User: The target is a glyoxalase-like domain-containing protein from Actinomycetes, possibly a single domain of it: MRLVWVLDTCDAERLAVFWGAALGYERDEADPPYIFLRDPGGLRPDLILQDVPEPKTGKNRMHLDIVVEDLHGEVSRLIGLGAVQRCAPVAEVNGGRLVVMADPEGNEFCVVREATFPEPVPATAKADG

The starting binder is an antibody Fv: VH: QVQLQQSGAELVKPGASVKLSCKASGYNRYMPYVYWVKQRPGQGLEWIGEINLKTGDTNFNEKFKSKATLTVDKSSSTAYMQLSSLTSEDSAVYYCTRGSSFAYWGQGTLVTVSA VL: DIQMTQSPASLSVSVGETVTITCRASENINSELAWYQQKQGKSPQLLVYATVKLLDGVPSRFSGSGSGTQYSLKINSLQSEDFGSYYCQHVLYLPPTFGGGTKLEIK

A model of the two together, with the target as the first chain:
Amino acid sequence: MRLVWVLDTCDAERLAVFWGAALGYERDEADPPYIFLRDPGGLRPDLILQDVPEPKTGKNRMHLDIVVEDLHGEVSRLIGLGAVQRCAPVAEVNGGRLVVMADPEGNEFCVVREATFPEPVPATAKADG
Amino acid sequence: QVQLQQSGAELVKPGASVKLSCKASGYNRYMPYVYWVKQRPGQGLEWIGEINLKTGDTNFNEKFKSKATLTVDKSSSTAYMQLSSLTSEDSAVYYCTRGSSFAYWGQGTLVTVSA
Amino acid sequence: DIQMTQSPASLSVSVGETVTITCRASENINSELAWYQQKQGKSPQLLVYATVKLLDGVPSRFSGSGSGTQYSLKINSLQSEDFGSYYCQHVLYLPPTFGGGTKLEIK
Repeated sequence: MRLVWVLDTCDAERLAVFWGAALGYERDEADPPYIFLRDPGGLRPDLILQDVPEPKTGKNRMHLDIVVEDLHGEVSRLIGLGAVQRCAPVAEVNGGRLVVMADPEGNEFCVVREATFPEPVPATAKADG
Repeated sequence: QVQLQQSGAELVKPGASVKLSCKASGYNRYMPYVYWVKQRPGQGLEWIGEINLKTGDTNFNEKFKSKATLTVDKSSSTAYMQLSSLTSEDSAVYYCTRGSSFAYWGQGTLVTVSA
Repeated sequence: DIQMTQSPASLSVSVGETVTITCRASENINSELAWYQQKQGKSPQLLVYATVKLLDGVPSRFSGSGSGTQYSLKINSLQSEDFGSYYCQHVLYLPPTFGGGTKLEIK
């Protein structure tokens, strides 16, 4: 069994530019209506962009999480590529943080910094963890 | 790059057979098929059949099932079409194509059947 | 097999005119329809896929439309390079059959 993601879009070329740069994926030969993005390291699933005539009509019921250590840096990088930030950073109970983003066509995804399970550090009045 | 290079023109006699080739480059696991299309002079396009470059599996338009045989050399990604028992009705340009919407076409091979 | 009926079979028009070519499928093809242009002596070239999507580099004077069993290719403000033959094709089931073609000629 192999997992592949397919994202429907009204502009596969535009989304291939964005998601290729966002994920560091490379393009294989196109097969209209499909554009294929591949992880050059071979570890992450392919992302297939499929041109469709129907526009997006609601928020996505499934989305990608891009998990990084540097949340603000990654959000800034993705905005520079054409993403839109949809919320302020959300702190999670377990210490993680996420930012909801949208690609250039409005498809929602998250950038996530997972909780570091900090070992208890000696407490100081100003330390945040 | 996806490219399809077809063999050269053929002048053959009625009753003979001919074998046409189509070398496919730019293999992609999502585009394993080569399709074959016939076009008689001044006429439309007819889909003959398909062959999977990786498995050799074929499907045919029923009209051509007894006329055409499709094979592949998997190591060179070269598809072949053999046309048998040639008649003047087989005089045509034969194309190979690739892609779900037939985005990639070879240059065509002219087959002329004449006495 | 799904039969594709294309009309007109030929059309004599002048540069600057607007042309509509139609394609009817014998059953619902779910917008799995492509349009091709063929210049004399050349291979067919994909213009439109998925009924409405223009391949990159195709001029915006071309547009596709339709659904179900009825589809159209429209060419606004014809240019001299647009003359040639046009074909529709469904790509839903085997065999993926072509329409009979439309030859577009200079009046």

Where on the target does it sit?

Advisor: It covers an acidic loop running from D28 to P33, nearby strand residues Y34, F36 and D51, and neighbours such as R2, C10, D46 and P53. These structures, like all the binding effects that follow, are computed rather than measured.

Target residues have no prefix, while H: and L: mark the binder's heavy and light chains, each numbered sequentially. Every mutant is built on and compared with the reference, the best design so far.

User: I'm deciding whether to order L:K53I/L:D56N. Does it bind better or worse than the starting design?

Advisor: Neither, predicted binding is about the same. In CDR-L2, L:K53 hydrogen-bonds to the backbone of C10 and rests against C10 and D51. Isoleucine gives up C10 but lies against D51 and V52. L:D56 sits near the similarly charged E13, which the neutral asparagine only grazes. Losses and gains may cancel, or neither change may matter much. The starting design remains the reference.

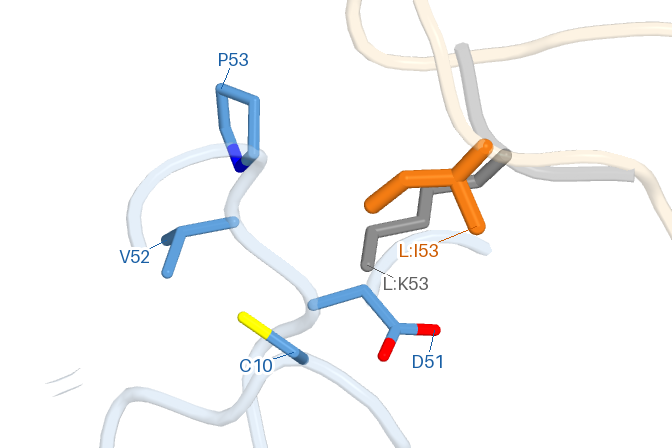
L:K53I beside C10, D51, V52 and P53, with the old side chain gray, the new one orange and target residues blue. The close-ups each come from a single predicted structure, whose polar contacts are dashed; the text counts only contacts that most of the models share.

User: Is it a worse binder after H:S100N/H:S101R?

Advisor: Yes, it is predicted to bind worse. Both serines belong to CDR-H3. H:S100 hydrogen-bonds to D31 through its backbone and side chain and touches Y34, while H:S101 hydrogen-bonds to the backbone of P32. The mutant cannot be placed reliably on the target, so its contacts are unknown. Arginine may be too bulky so close to the loop, but the two effects can't be separated. Both serines stay.

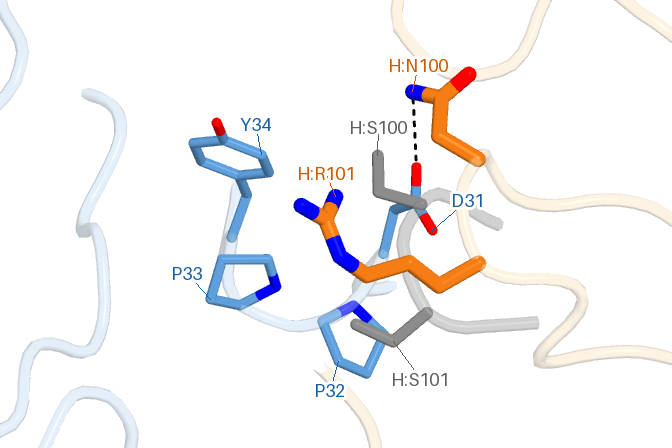
H:S100N/H:S101R near D31, P32, P33 and Y34.

User: Evaluate the effect of H:S100K/L:Y49W on affinity.

Advisor: Predicted affinity decreases, and the pair is set aside. The framework residue L:Y49 lies against P32, P33 and D51 and hydrogen-bonds to D51. Tryptophan has a larger ring system and no hydroxyl, so it may fit that spot poorly. Lysine also removes the hydroxyl that H:S100 offers D31. With no trustworthy model of the complex, this mutant alone can't say which change is responsible.

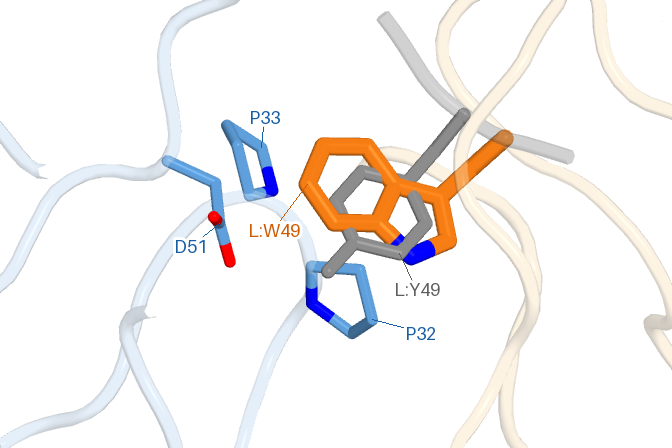
L:Y49W next to P32, P33 and D51.

User: Is H:Y104L worse at binding than the reference?

Advisor: No, it is predicted to be far better. H:Y104, in CDR-H3, hydrogen-bonds to the backbone of A30, whereas leucine makes no lasting contact with the target. Elsewhere, H:R29 in CDR-H1 stops leaning on R2 and forms a salt bridge with D28, though it also approaches the positive R38. H:A103 loses its packing against P32, and L:K53 its packing against C10.

The benefit therefore seems indirect: removing the ring may let the antibody settle differently over the acidic loop. This mutant becomes the reference.

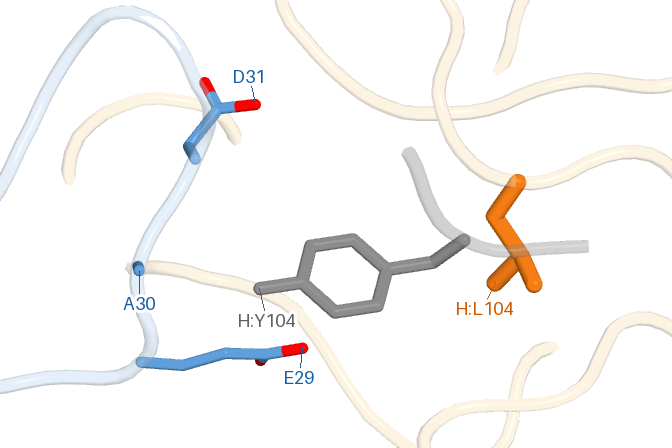
H:Y104L with E29, A30 and D31.

User: Compared with that new reference, does H:S100D/L:K53V improve binding?

Advisor: No, predicted binding declines sharply. In the reference, L:K53 has a salt bridge to D51 as well as its hydrogen bond to C10, and valine can make neither. Aspartate at H:100 would bring a negative charge up to D31, where repulsion is plausible. These are inferences, since the mutant finds no dependable position on the target. Neither change is kept.

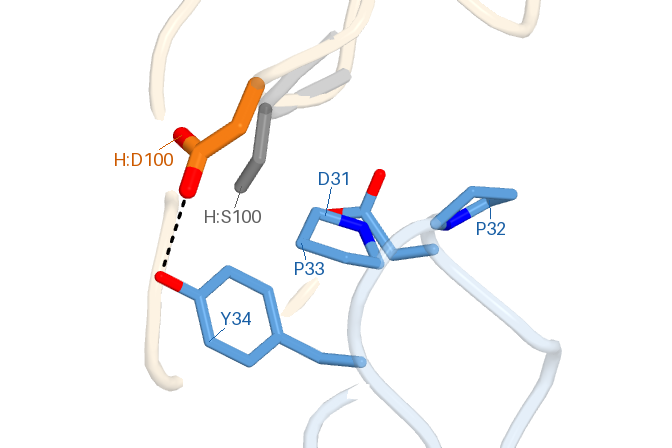
H:S100D near D31, P32, P33 and Y34.

User: Suppose I order H:S100M alone. Does it bind better or worse?

Advisor: Worse, with a large predicted drop. Methionine puts a long, nonpolar side chain where serine bonds to the carboxylate of D31 and touches Y34. That charged neighbourhood may suit it badly, but the modelled complex is too uncertain to show the cause. The loss does belong to this one position, and the reference keeps its serine.

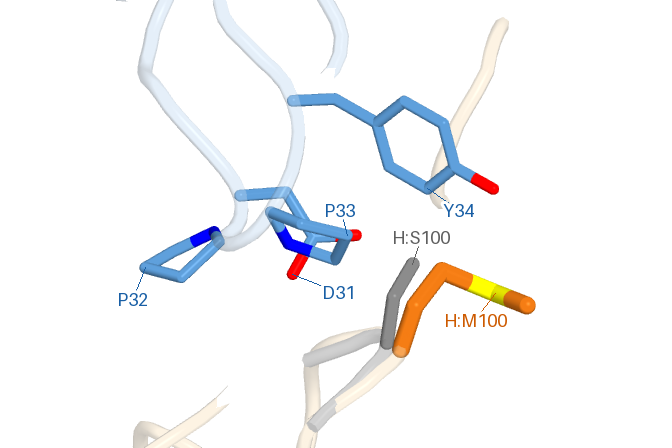
H:S100M alongside D31, P32, P33 and Y34.

User: Does H:Y30H/L:K53F make it a worse binder?

Advisor: No, it is predicted to bind better. In CDR-H1, H:Y30 lies against F36, D46 and I48 and hydrogen-bonds to D46. The smaller histidine keeps F36 and instead touches and hydrogen-bonds to D28. At L:53, phenylalanine trades lysine's polar bonds for a ring spread across C10, D51, V52 and P53. Meanwhile H:N28 loses contact with F36, and a backbone-to-backbone hydrogen bond between H:S101 and P32 disappears.

The broader packing could outweigh those losses, though this comparison can't divide the credit. Both changes join H:Y104L in the reference.

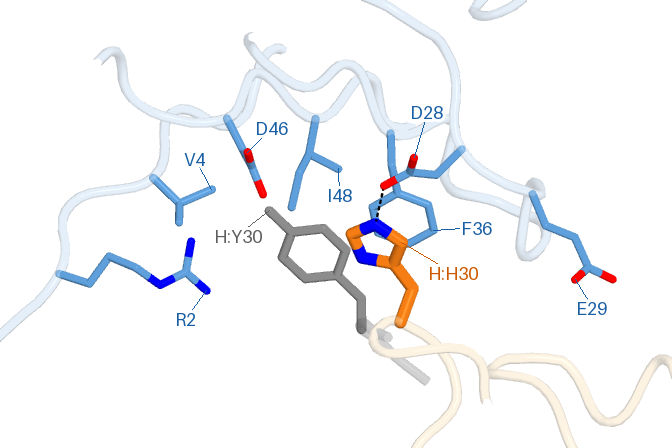
H:Y30H among R2, D28, F36, D46 and I48.

User: What is the effect of L:F53E on affinity?

Advisor: Affinity is predicted to decrease greatly, and no convincing bound arrangement emerges. Glutamate removes the ring covering C10, D51, V52 and P53 and would put a negative charge beside D51. Lysine and phenylalanine are both accommodated here, so the likely trouble is repulsion added to lost packing. L:F53 stays.

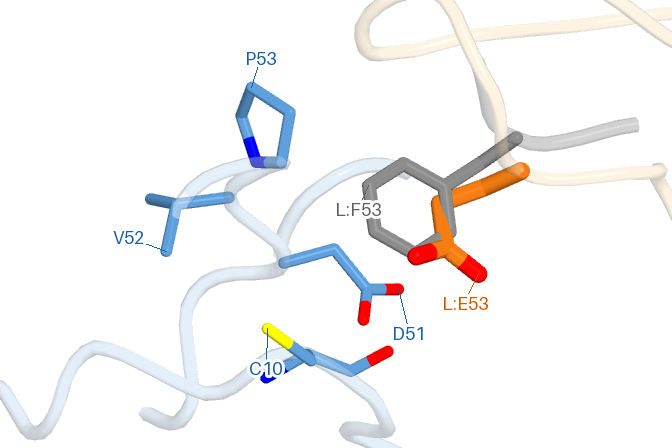
L:F53E beside C10, D51, V52 and P53.

User: Is H:S100N/L:F53T worse at binding than the reference?

Advisor: Yes, the prediction is far worse. Threonine is probably too short to span the patch from C10 to P53, and asparagine may not reproduce serine's hydrogen-bond geometry with D31. The mutant's placement is too doubtful to confirm either idea. H:S100N has now appeared in two unfavorable pairs, but always with another change, so its own cost is unknown. The reference stands.

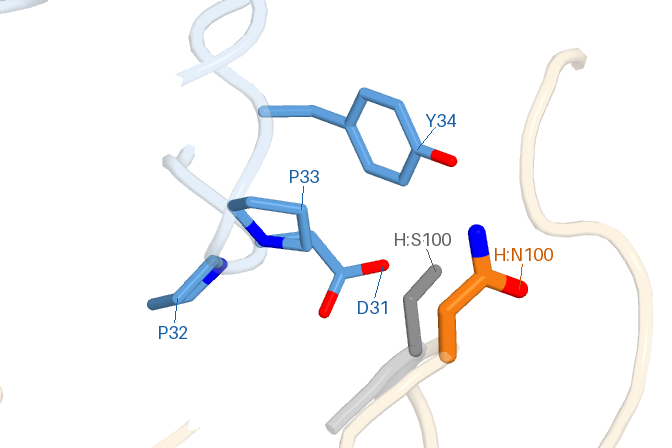
H:S100N with D31, P32, P33 and Y34.

User: Compared with the reference, has L:Y49G improved binding?

Advisor: No, predicted binding falls steeply, and the antibody no longer has a well-defined place on the target. Glycine removes both the ring against P32 and P33 and the hydroxyl that bonds to D51. Aromatic rings pair well with prolines, so this tyrosine probably anchors the light chain, although glycine could also loosen the antibody's own structure. L:Y49 is retained.

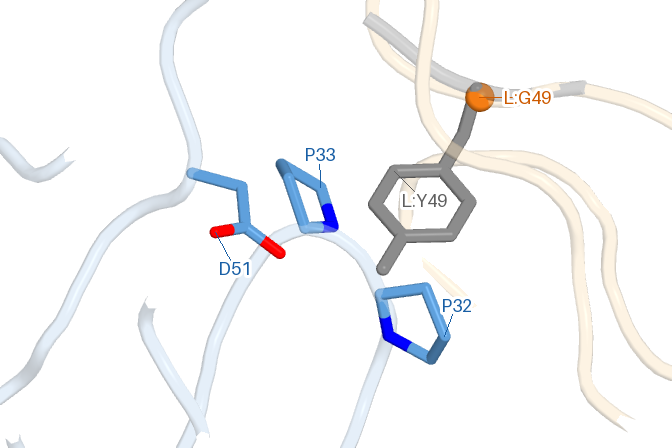
L:Y49G, laid onto the reference's pose, with P32, P33 and D51.

User: I'm considering H:S101L. Does it bind better or worse?

Advisor: Worse, and by a wide margin in the prediction. Leucine does lie against P32 and P33, but it gives up serine's hydrogen bond to the P32 backbone, and L:S31 in CDR-L1 loses touch with P53. The new nonpolar contact apparently can't replace that bond, and the extra bulk may nudge the light chain away. The serine is kept.

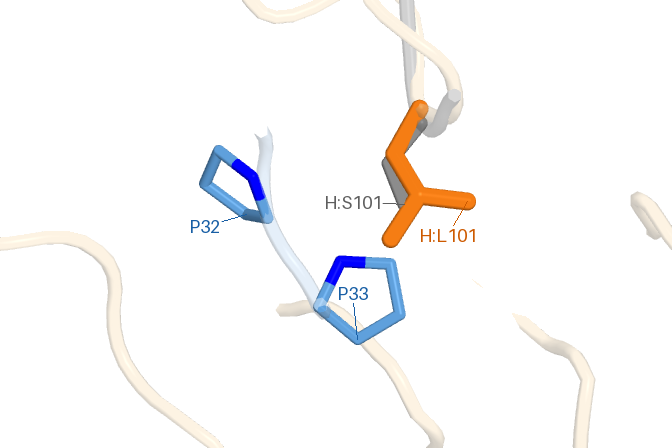
H:S101L next to P32 and P33.

User: Is the binder worse after H:S100K by itself?

Advisor: No, it is predicted to bind about the same. The backbone hydrogen bond to D31 survives, the side-chain one goes, and lysine lies along P33 and Y34. So neither small size nor a hydroxyl is essential here. A positive charge near the acidic loop may compensate in a way methionine cannot, although no salt bridge appears.

This also points to L:Y49W as the likelier culprit in the earlier pair, bearing in mind that the reference was different then. With no gain, H:S100 remains.

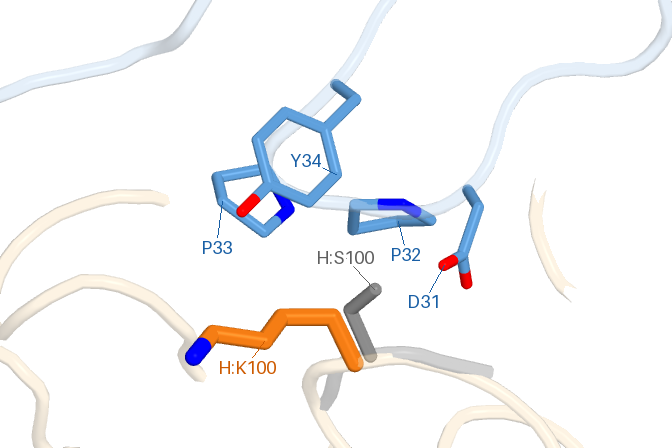
H:S100K near D31, P32, P33 and Y34.

User: Evaluate the effect of L:V52I on affinity.

Advisor: There is no discernible effect on predicted affinity. Valine and isoleucine at this CDR-L2 position both rest on P53. They are similar branched, nonpolar residues, and the extra carbon finds no new partner. The reference is unchanged.

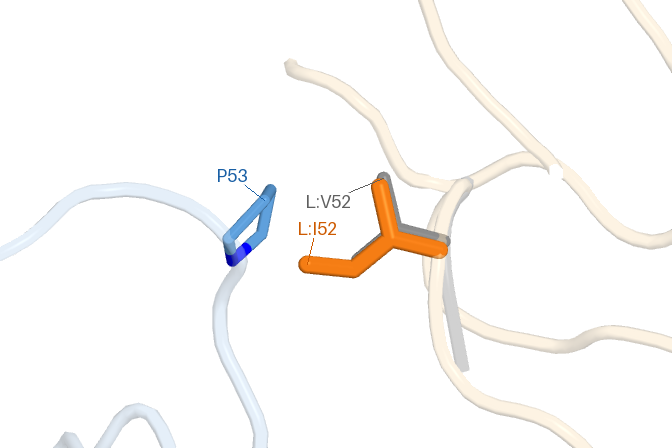
L:V52I beside P53.

User: Is the reversion H:H30Y worse at binding than the reference?

Advisor: No, it is predicted to be equivalent. Tyrosine gives up histidine's contact with D28, recovers its packing on D46 and I48 and its hydrogen bond to D46, and keeps F36. Either ring can apparently touch F36 while bonding to an aspartate. Because L:F53 is present in both designs, it probably accounts for most of the gain from H:Y30H/L:K53F. Histidine stays in the reference.

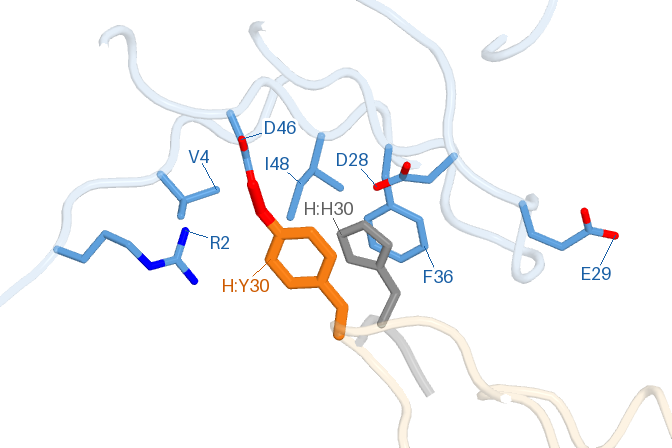
H:H30Y among R2, D28, F36, D46 and I48.

User: Which design comes out best overall?

Advisor: It is the one carrying H:Y30H/H:Y104L/L:K53F: VH: QVQLQQSGAELVKPGASVKLSCKASGYNRHMPYVYWVKQRPGQGLEWIGEINLKTGDTNFNEKFKSKATLTVDKSSSTAYMQLSSLTSEDSAVYYCTRGSSFALWGQGTLVTVSA VL: DIQMTQSPASLSVSVGETVTITCRASENINSELAWYQQKQGKSPQLLVYATVFLLDGVPSRFSGSGSGTQYSLKINSLQSEDFGSYYCQHVLYLPPTFGGGTKLEIK

It is predicted to bind far better than the starting design, with moderate confidence in the modelled interface.

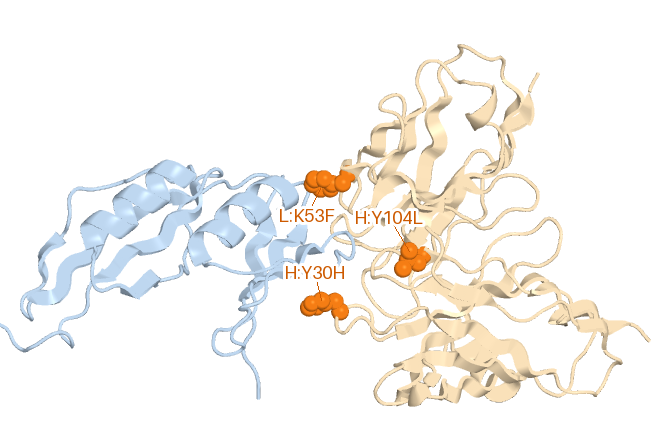
The whole final complex, with the target pale blue, the binder pale orange and the side chains that differ from the start as orange spheres.

User: What does this target want from a binder?

Advisor: The predictions favor close polar contacts along the acidic loop and aromatic rings against the prolines. On the light chain, that means tyrosine at L:49, covering P32 and P33 and bonding to D51, and phenylalanine at L:53, spanning C10 to P53. Valine or isoleucine serves at L:52.

On the heavy chain, they favor serine at H:101 for the P32 backbone, serine or lysine at H:100 beside D31, and histidine or tyrosine at H:30 against F36. H:R29, never varied, forms salt bridges with D28 and D46 in the final model. Leucine is strongly preferred to tyrosine at H:104, even without a steady target contact.

The predictions argue against glutamate at L:53, methionine at H:100, leucine at H:101 and glycine at L:49. Aspartate or asparagine at H:100, arginine at H:101, tryptophan at L:49 and valine or threonine at L:53 are also suspect, though each appears only alongside another change.